User: What is the target, and where does the binder sit on it?

Reply: It is a DUF4367 domain-containing protein from Paenibacillus, possibly just one domain of it. The binder, a nanobody, sits on a patch of strands and neighbouring loops. Every structure and binding outcome here comes from computer prediction rather than measurement.

User: The target sequence is: MIKKLIVTGTVLTACIAAGIYYPFLGQSDKILKPVIPNMASYPYVEMEDLVGRADVVAHGIVKKRGKTQIVKIPVSTEIDVTKENEGKFLESVETPVTIEVMDTIKDKEKKKTIIYWEEGGELSDRIVEPDGGFPQEGDEVVIFLNQSGHSWGAQGVLKVNDNQVDVLENKQIRKYNLEDFDTKLKNLVANNK

The starting nanobody, numbered sequentially rather than by an antibody scheme, is: QVQLQESGGGLVQPGGSLRLSCAASGDFDKVRAVGWYRQAPGHQRELVAVKIGEPRIHYTESVKGRFTISRDNARKMVYLQMNSLKPEDTAVYYCNANIPGEPDEYSEDKNYWGQGTQVTVSS

Here is the predicted structure of the unmutated complex.
């Protein structure tokens, strides 16, 4: 998606009170492709449980978005020469996202670079939107990963804006200062024995 | 880069239960998806269950509600709990692991297989 166009007259002259032109920039490929939500379901997990389940909890910056892949998991093979069984696959659309770690909250290996396998991405004919949207290169995140680099949807990939994070708790978005949230997470890791 | 070893097969009566185990060595932390396949005599190998990432689990229709796949990363194990077994479940069961291609270049994912464990369900 998206772009927004806001058009008002007379900006060219006075224009200040008249409005602002916002051309549709940077959204053309999203306008030209259908956007399909990732069909995965991510049950809500309490923060204490999420910290316990994750193998990696890190504060970092999105360094690179790699090439989106379609993982095809074969369901069955043809058994007979005369029977029409199209090769059936389960498809998982995934994009490797490289995170440069700024602060390790939980990671036995204390990796400086981690790979987040985002469940979605941009293909030639469609965009599969991951739960919680697409963190972009340069975005600052707090991220929860299992050992293979997969997360728990939006609740496990938190964008940092103006030194704050929005956290889903008790069906509501709660805003934390990053330092307070980092401290909360480190305390949970320390007490999660 | 990943070696897989199944165990836990055997002979069981209809209605019984078995738990298959798959021990992994090597790069298990890179494995994106784990699965169980089975091959009955005269048939090709078919998917039984697959787990992709955290929440994505698929079961073939004939085992839904009876079988449960799980993954233990700390022990590098994949499990298949099989309940309410039927004669139709008789097969060699294979563990599968899928590792993604390299993030920075076009490459295909890789699949690794165990040698299989026999499950026989007969009265």

Does combining P55D, N98Q and D104S help or hurt?

Reply: It helps predicted binding greatly, and this variant becomes the working design. In CDR3, Asn98 only grazes the target's Val71, while the longer Gln98 hydrogen-bonds to the backbone of Lys72. In CDR2, Asp55 keeps proline's contact with target Tyr42 and adds Ser41, though it lies near the like-charged Glu119. Ser104 gives up a salt bridge to target Lys64. With three swaps together, none can take the credit alone.

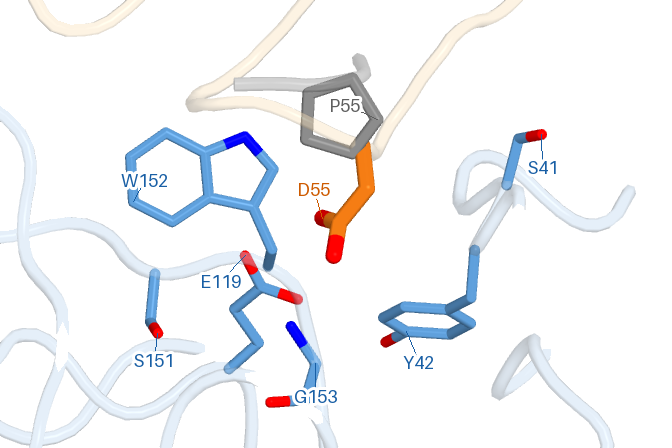
P55D beside target Ser41, Tyr42 and Glu119, with the old side chain gray, the new one orange and target residues blue. In every panel, a dashed line is a polar contact in that particular model; only those that persist from model to model count as bonds in the text.

User: Is Q98N with S107P expected to keep, gain or lose binding?

Reply: It is likely to lose a lot, with no reliable binding arrangement predicted. Shortening Gln98 may break its bond to the target's Lys72 backbone. Ser107 has no lasting target contact, but proline there could distort CDR3, so either swap may be responsible.

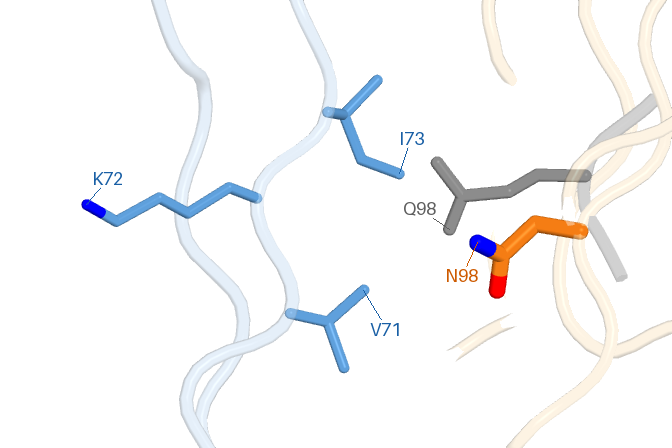
Q98N with target Val71, Lys72 and Ile73.

User: Is the version with D29N and I52V a better binder than the working design?

Reply: No, it is predicted to be poorer. Asn29 in CDR1 still rests on target Gln147 and adds a backbone hydrogen bond with Ser148. Val52 in CDR2 still meets target Ile73. Valine may fill that hydrophobic spot less fully, but the contacts show no clear cause.

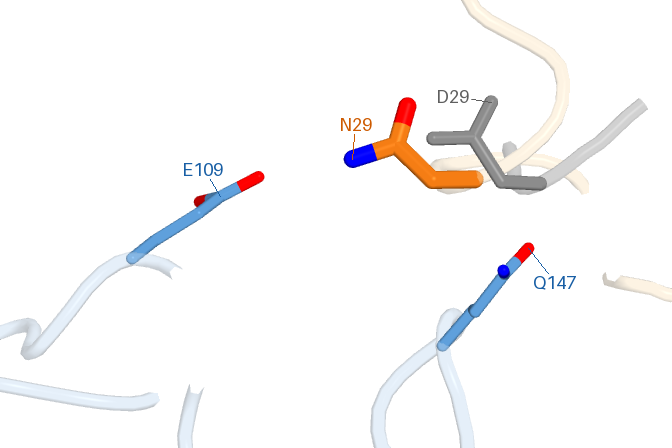
D29N with target Glu109 and Gln147.

User: Is the G101P variant going to bind worse?

Reply: Yes, it is predicted to bind worse. Gly101 in CDR3 has no stable contact, and proline only brushes the target's Gln69 and Trp117. Proline restricts the backbone, which might disfavor the loop's bound shape here.

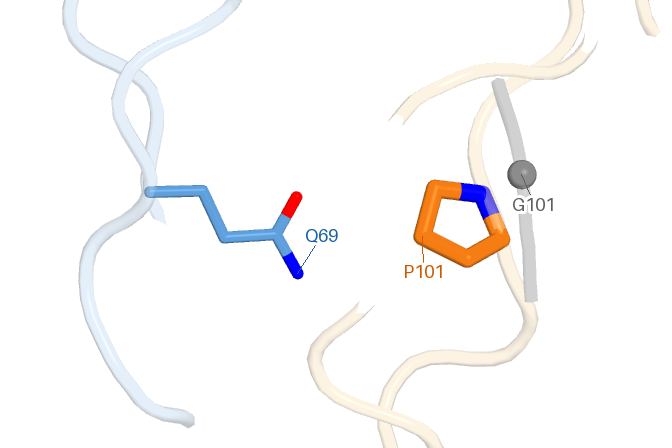
G101P with target Gln69.

User: Does G101P together with R56N help or hurt?

Reply: It helps in the prediction, and both swaps enter the working design. Arg56 in CDR2 forms salt bridges with target Glu94 and Glu119 and a hydrogen bond to Ser92. Asn56 keeps just the hydrogen bond, and Pro101 again skims Gln69. Elsewhere, binder Arg32 regains a hydrogen bond to target Gln69, and Gln44 forms one to Ser76.

Since G101P alone hurts, R56N appears to drive the gain. A compact polar side chain may let the rest of the interface settle better.

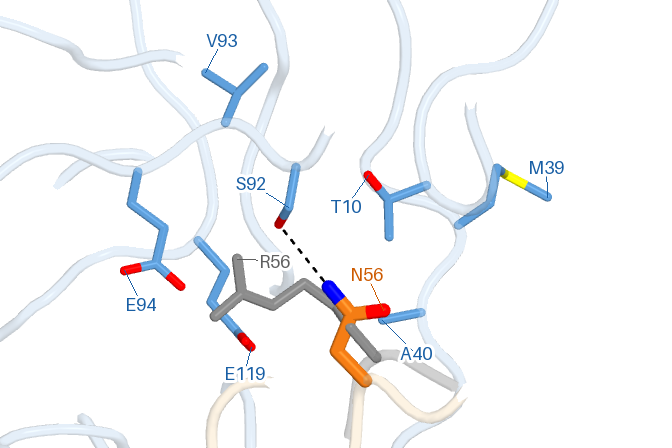
R56N with target Ala40, Ser92, Glu94 and Glu119.

User: Should I52M with G53Y keep, gain or lose binding?

Reply: Expect a heavy loss, as the model finds no convincing complex. In the working design, Ile52 lies against target Ile73, and Gly53 sits just at the edge of target Asn146 and His150. Tyrosine may crowd that CDR2 turn, or flexible methionine may fit less well than isoleucine.

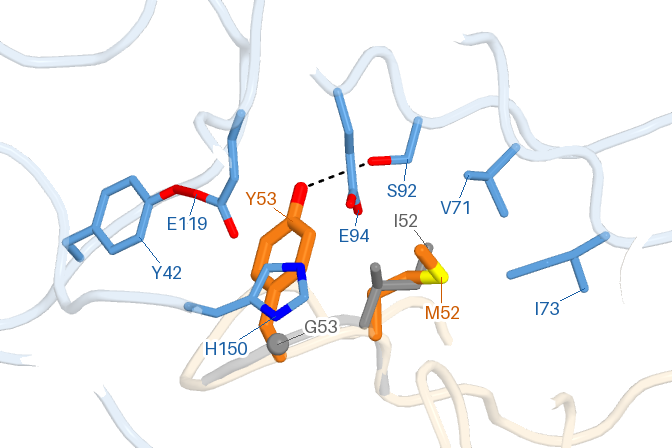
I52M and G53Y with target Ile73, Glu94, Glu119 and His150.

User: Is the E108G version a better binder than the working design?

Reply: Yes, it is predicted to be better, and it becomes the working design. Glu108 in CDR3 has a salt bridge with target Lys72, whereas glycine makes no lasting contact. Binder Arg32 also loses its packing against target His150. These losses don't explain the gain. Possibly an exposed salt bridge is worth little, and glycine lets the loop relax.

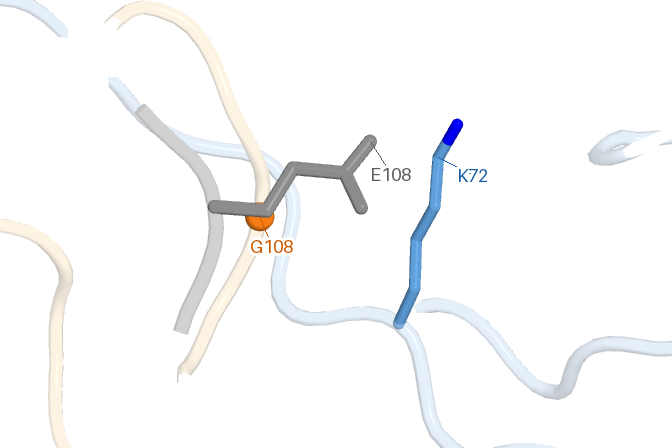
E108G with target Lys72.

User: Will the E54M variant bind worse?

Reply: Yes, far worse by prediction. Glu54 in CDR2 hydrogen-bonds to target Asn146 and lies against Trp152. Methionine touches both, plus His150 and Ser151, but loses the hydrogen bond, and binder Asp55 leaves target Tyr42. Extra nonpolar contact apparently cannot replace the carboxylate.

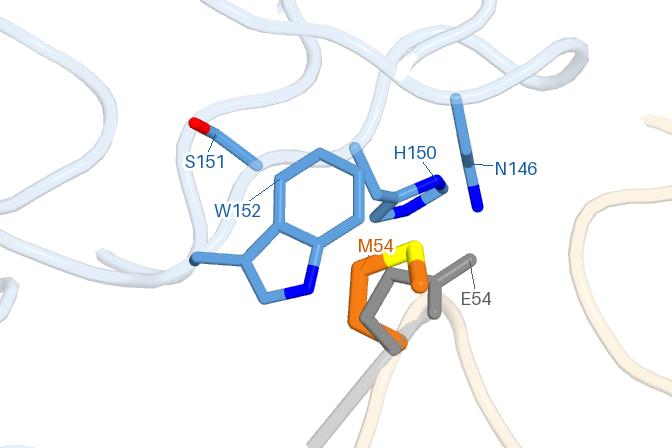
E54M with target Asn146, His150, Ser151 and Trp152.

User: Do D29E, G53R and P101K together help or hurt?

Reply: They hurt predicted binding badly, leaving no dependable placement on the target. Beforehand, Asp29 rests on target Gln147, Pro101 grazes Gln69, and Gly53 is close to Glu119, Asn146 and His150. Arginine might seem to suit the nearby acid, but this second large replacement for Gly53 hints at a lack of room. Neither was tried alone, so that is tentative.

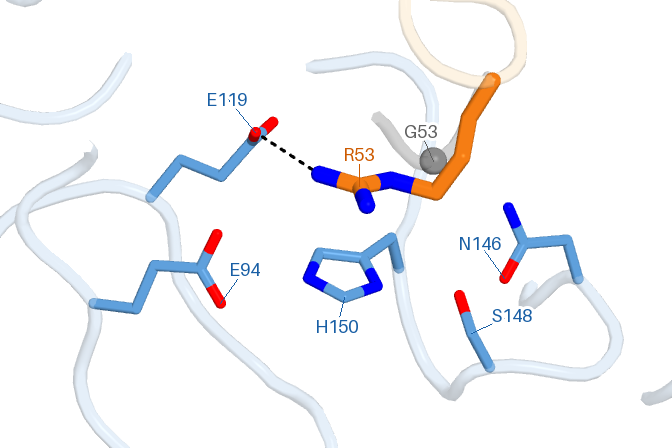
G53R with target Glu119, Asn146 and His150.

User: Is A33L with D109W expected to keep, gain or lose binding?

Reply: It is likely to lose a great deal, and no credible complex emerges. The binder's Ala33 in CDR1 and Asp109 in CDR3 lightly touch target Ile73 and Val71, respectively. Larger hydrophobic side chains could in principle pack there, but one or both may disturb the loops instead.

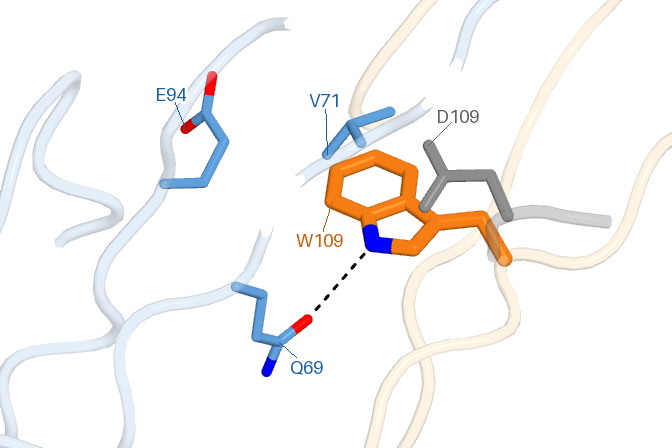
D109W with target Gln69, Val71 and Glu94.

User: Does E54S with P100E make a better binder than the working design?

Reply: No, a much poorer one is predicted. Ser54 keeps the hydrogen bond to target Asn146 and adds others to the backbone of His150 and Ser151. Glu100 in CDR3 retains proline's contact with target Trp117 and hydrogen-bonds to it, but brings negative charge near Glu94. The binder shifts, losing contacts with target Gln69, Ile73 and Tyr42. Charge repulsion, the shorter reach of serine, or both may outweigh the new bonds.

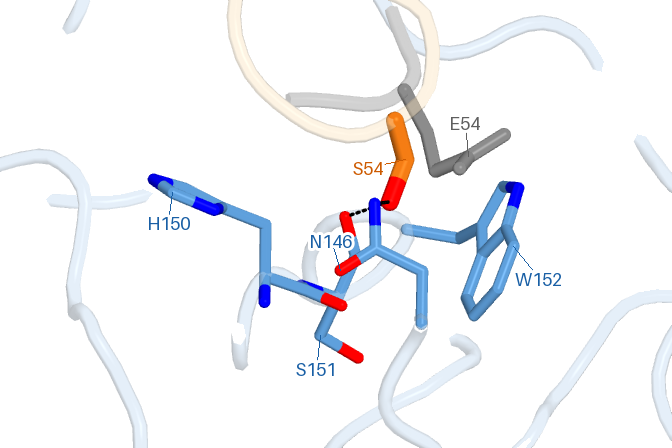
E54S with target Asn146, His150, Ser151 and Trp152.

User: Is the variant with R32N and P100A going to bind worse?

Reply: Yes, it is expected to be far worse, with no trustworthy bound structure. Arg32 in CDR1 normally hydrogen-bonds to target Gln69, lies on Val71 and forms a salt bridge with Glu94. Asparagine lacks both its reach and its charge, while alanine offers target Trp117 less surface than the proline ring. Both losses could matter.

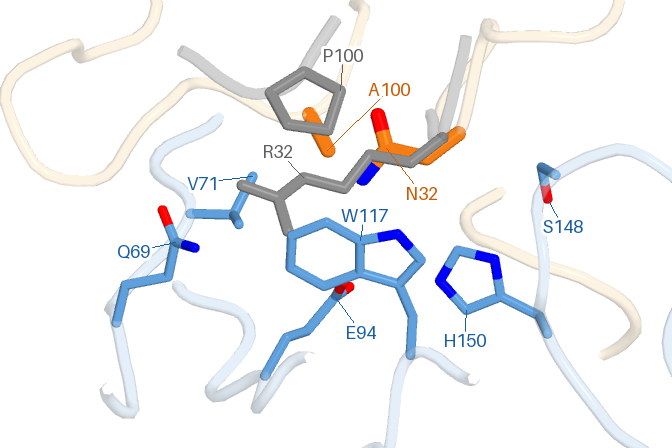
R32N and P100A with target Gln69, Val71, Glu94 and Trp117.

User: Does pairing E54F with H58F help or hurt?

Reply: It hurts predicted binding sharply. Phe54 packs against the target's Arg53 and Trp152 but cannot hydrogen-bond to Asn146. Phe58 in CDR2 meets target Leu90 as histidine does. The framework's Tyr37 and Leu47 also lose packing against target Pro74 and Ile73. The result fits a preference for glutamate at 54, though H58F may contribute.

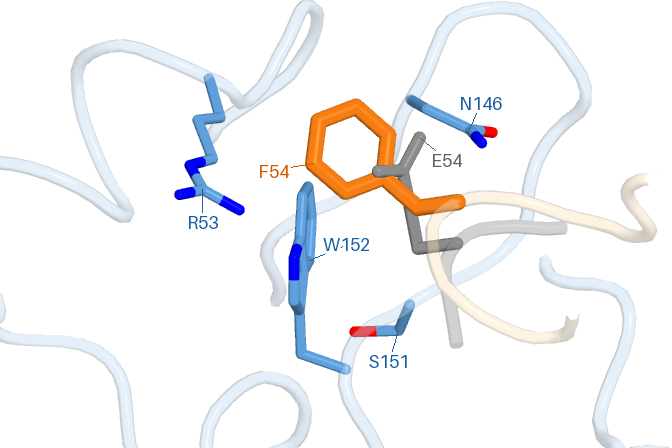
E54F with target Arg53, Asn146 and Trp152.

User: Would N56L with D109H keep, gain or lose binding?

Reply: It is likely to lose much of it, since the model cannot place this variant with confidence. Leucine is close to Asn56 in size but cannot make its side-chain hydrogen bond to target Ser92. Histidine replaces the binder's Asp109 near target Val71 with a ring, and its effect cannot be separated.

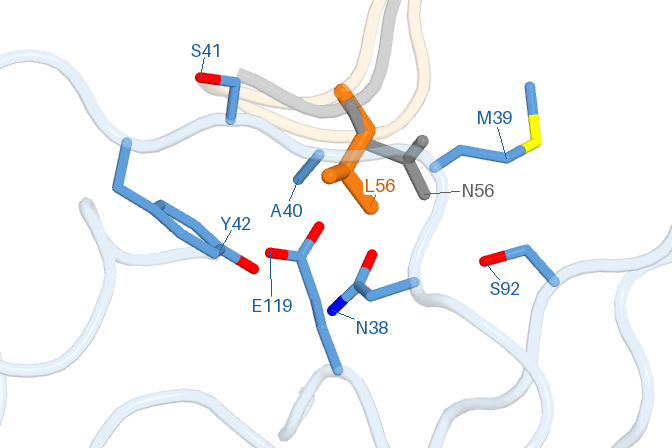
N56L, laid onto the earlier design's pose, with target Ala40, Ser92 and Glu119.

User: Is the D109E version a better binder than the working design?

Reply: No, it is predicted to be far poorer, despite adding just one methylene. The binder's Asp109 grazes target Val71, and glutamate only brushes Ile70, Val71 and Lys72. Binder Leu47 loses contact with target Ile73, while Arg32 regains His150. These small changes hardly explain the drop. Aspartate may help hold the shape of CDR3, which would also fit the tryptophan and histidine variants.

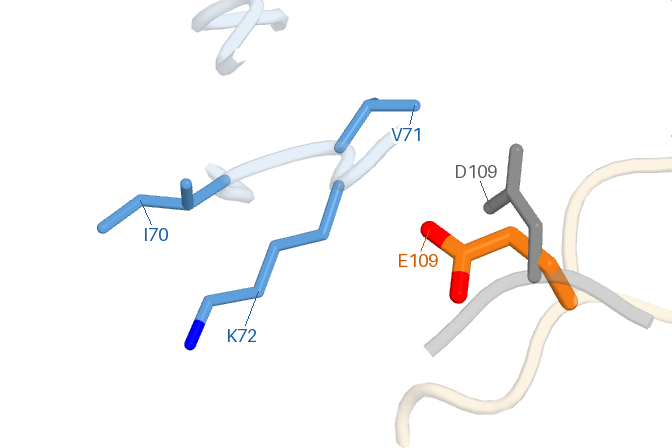
D109E with target Ile70, Val71 and Lys72.

User: Which design is best overall?

Reply: The one carrying P55D, R56N, N98Q, G101P, D104S and E108G. It is predicted to bind far better than the start, with a confidently modelled interface.

Its sequence is: QVQLQESGGGLVQPGGSLRLSCAASGDFDKVRAVGWYRQAPGHQRELVAVKIGEDNIHYTESVKGRFTISRDNARKMVYLQMNSLKPEDTAVYYCNAQIPPEPSEYSGDKNYWGQGTQVTVSS

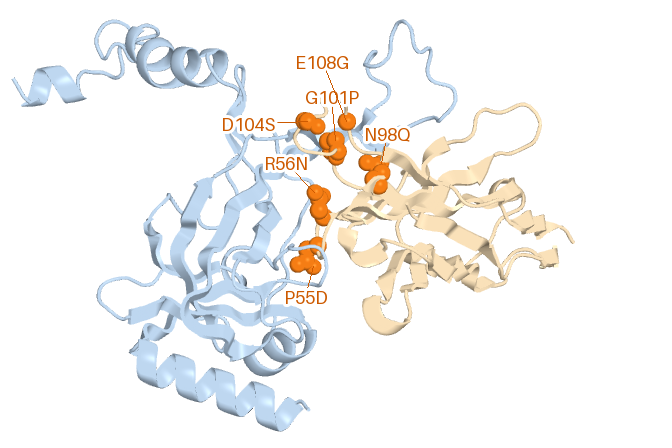
The whole final complex, with the target pale blue, the binder pale orange and the side chains that differ from the start as orange spheres.

User: What does this target want from a binder?

Reply: The predictions favor hydrophobic packing on the target's Ile73, supplied by binder Leu47, Val50 and Ile52. Alongside it, binder Gln98, Tyr37, Leu47 and Arg45 hydrogen-bond to the target backbone between Lys72 and Thr77, so the framework shares the interface with the loops.

Around that core, they favor a long positive side chain at binder position 32 for target Glu94 and Gln69, glutamate at 54 for Asn146 and Trp152, a compact polar residue at 56 for Ser92, and proline at 100 against Trp117. Binder Gly53 and Asp109 look best left alone, although they scarcely touch the target.

The clearest things to avoid are methionine at 54 and lengthening Asp109. Bulk at 33 or 53, leucine at 56 and negative charge at 100 are suspect, but appear only in combinations. Extra salt bridges are no guarantee either, since those from binder positions 56, 104 and 108 all disappear as predicted binding improves.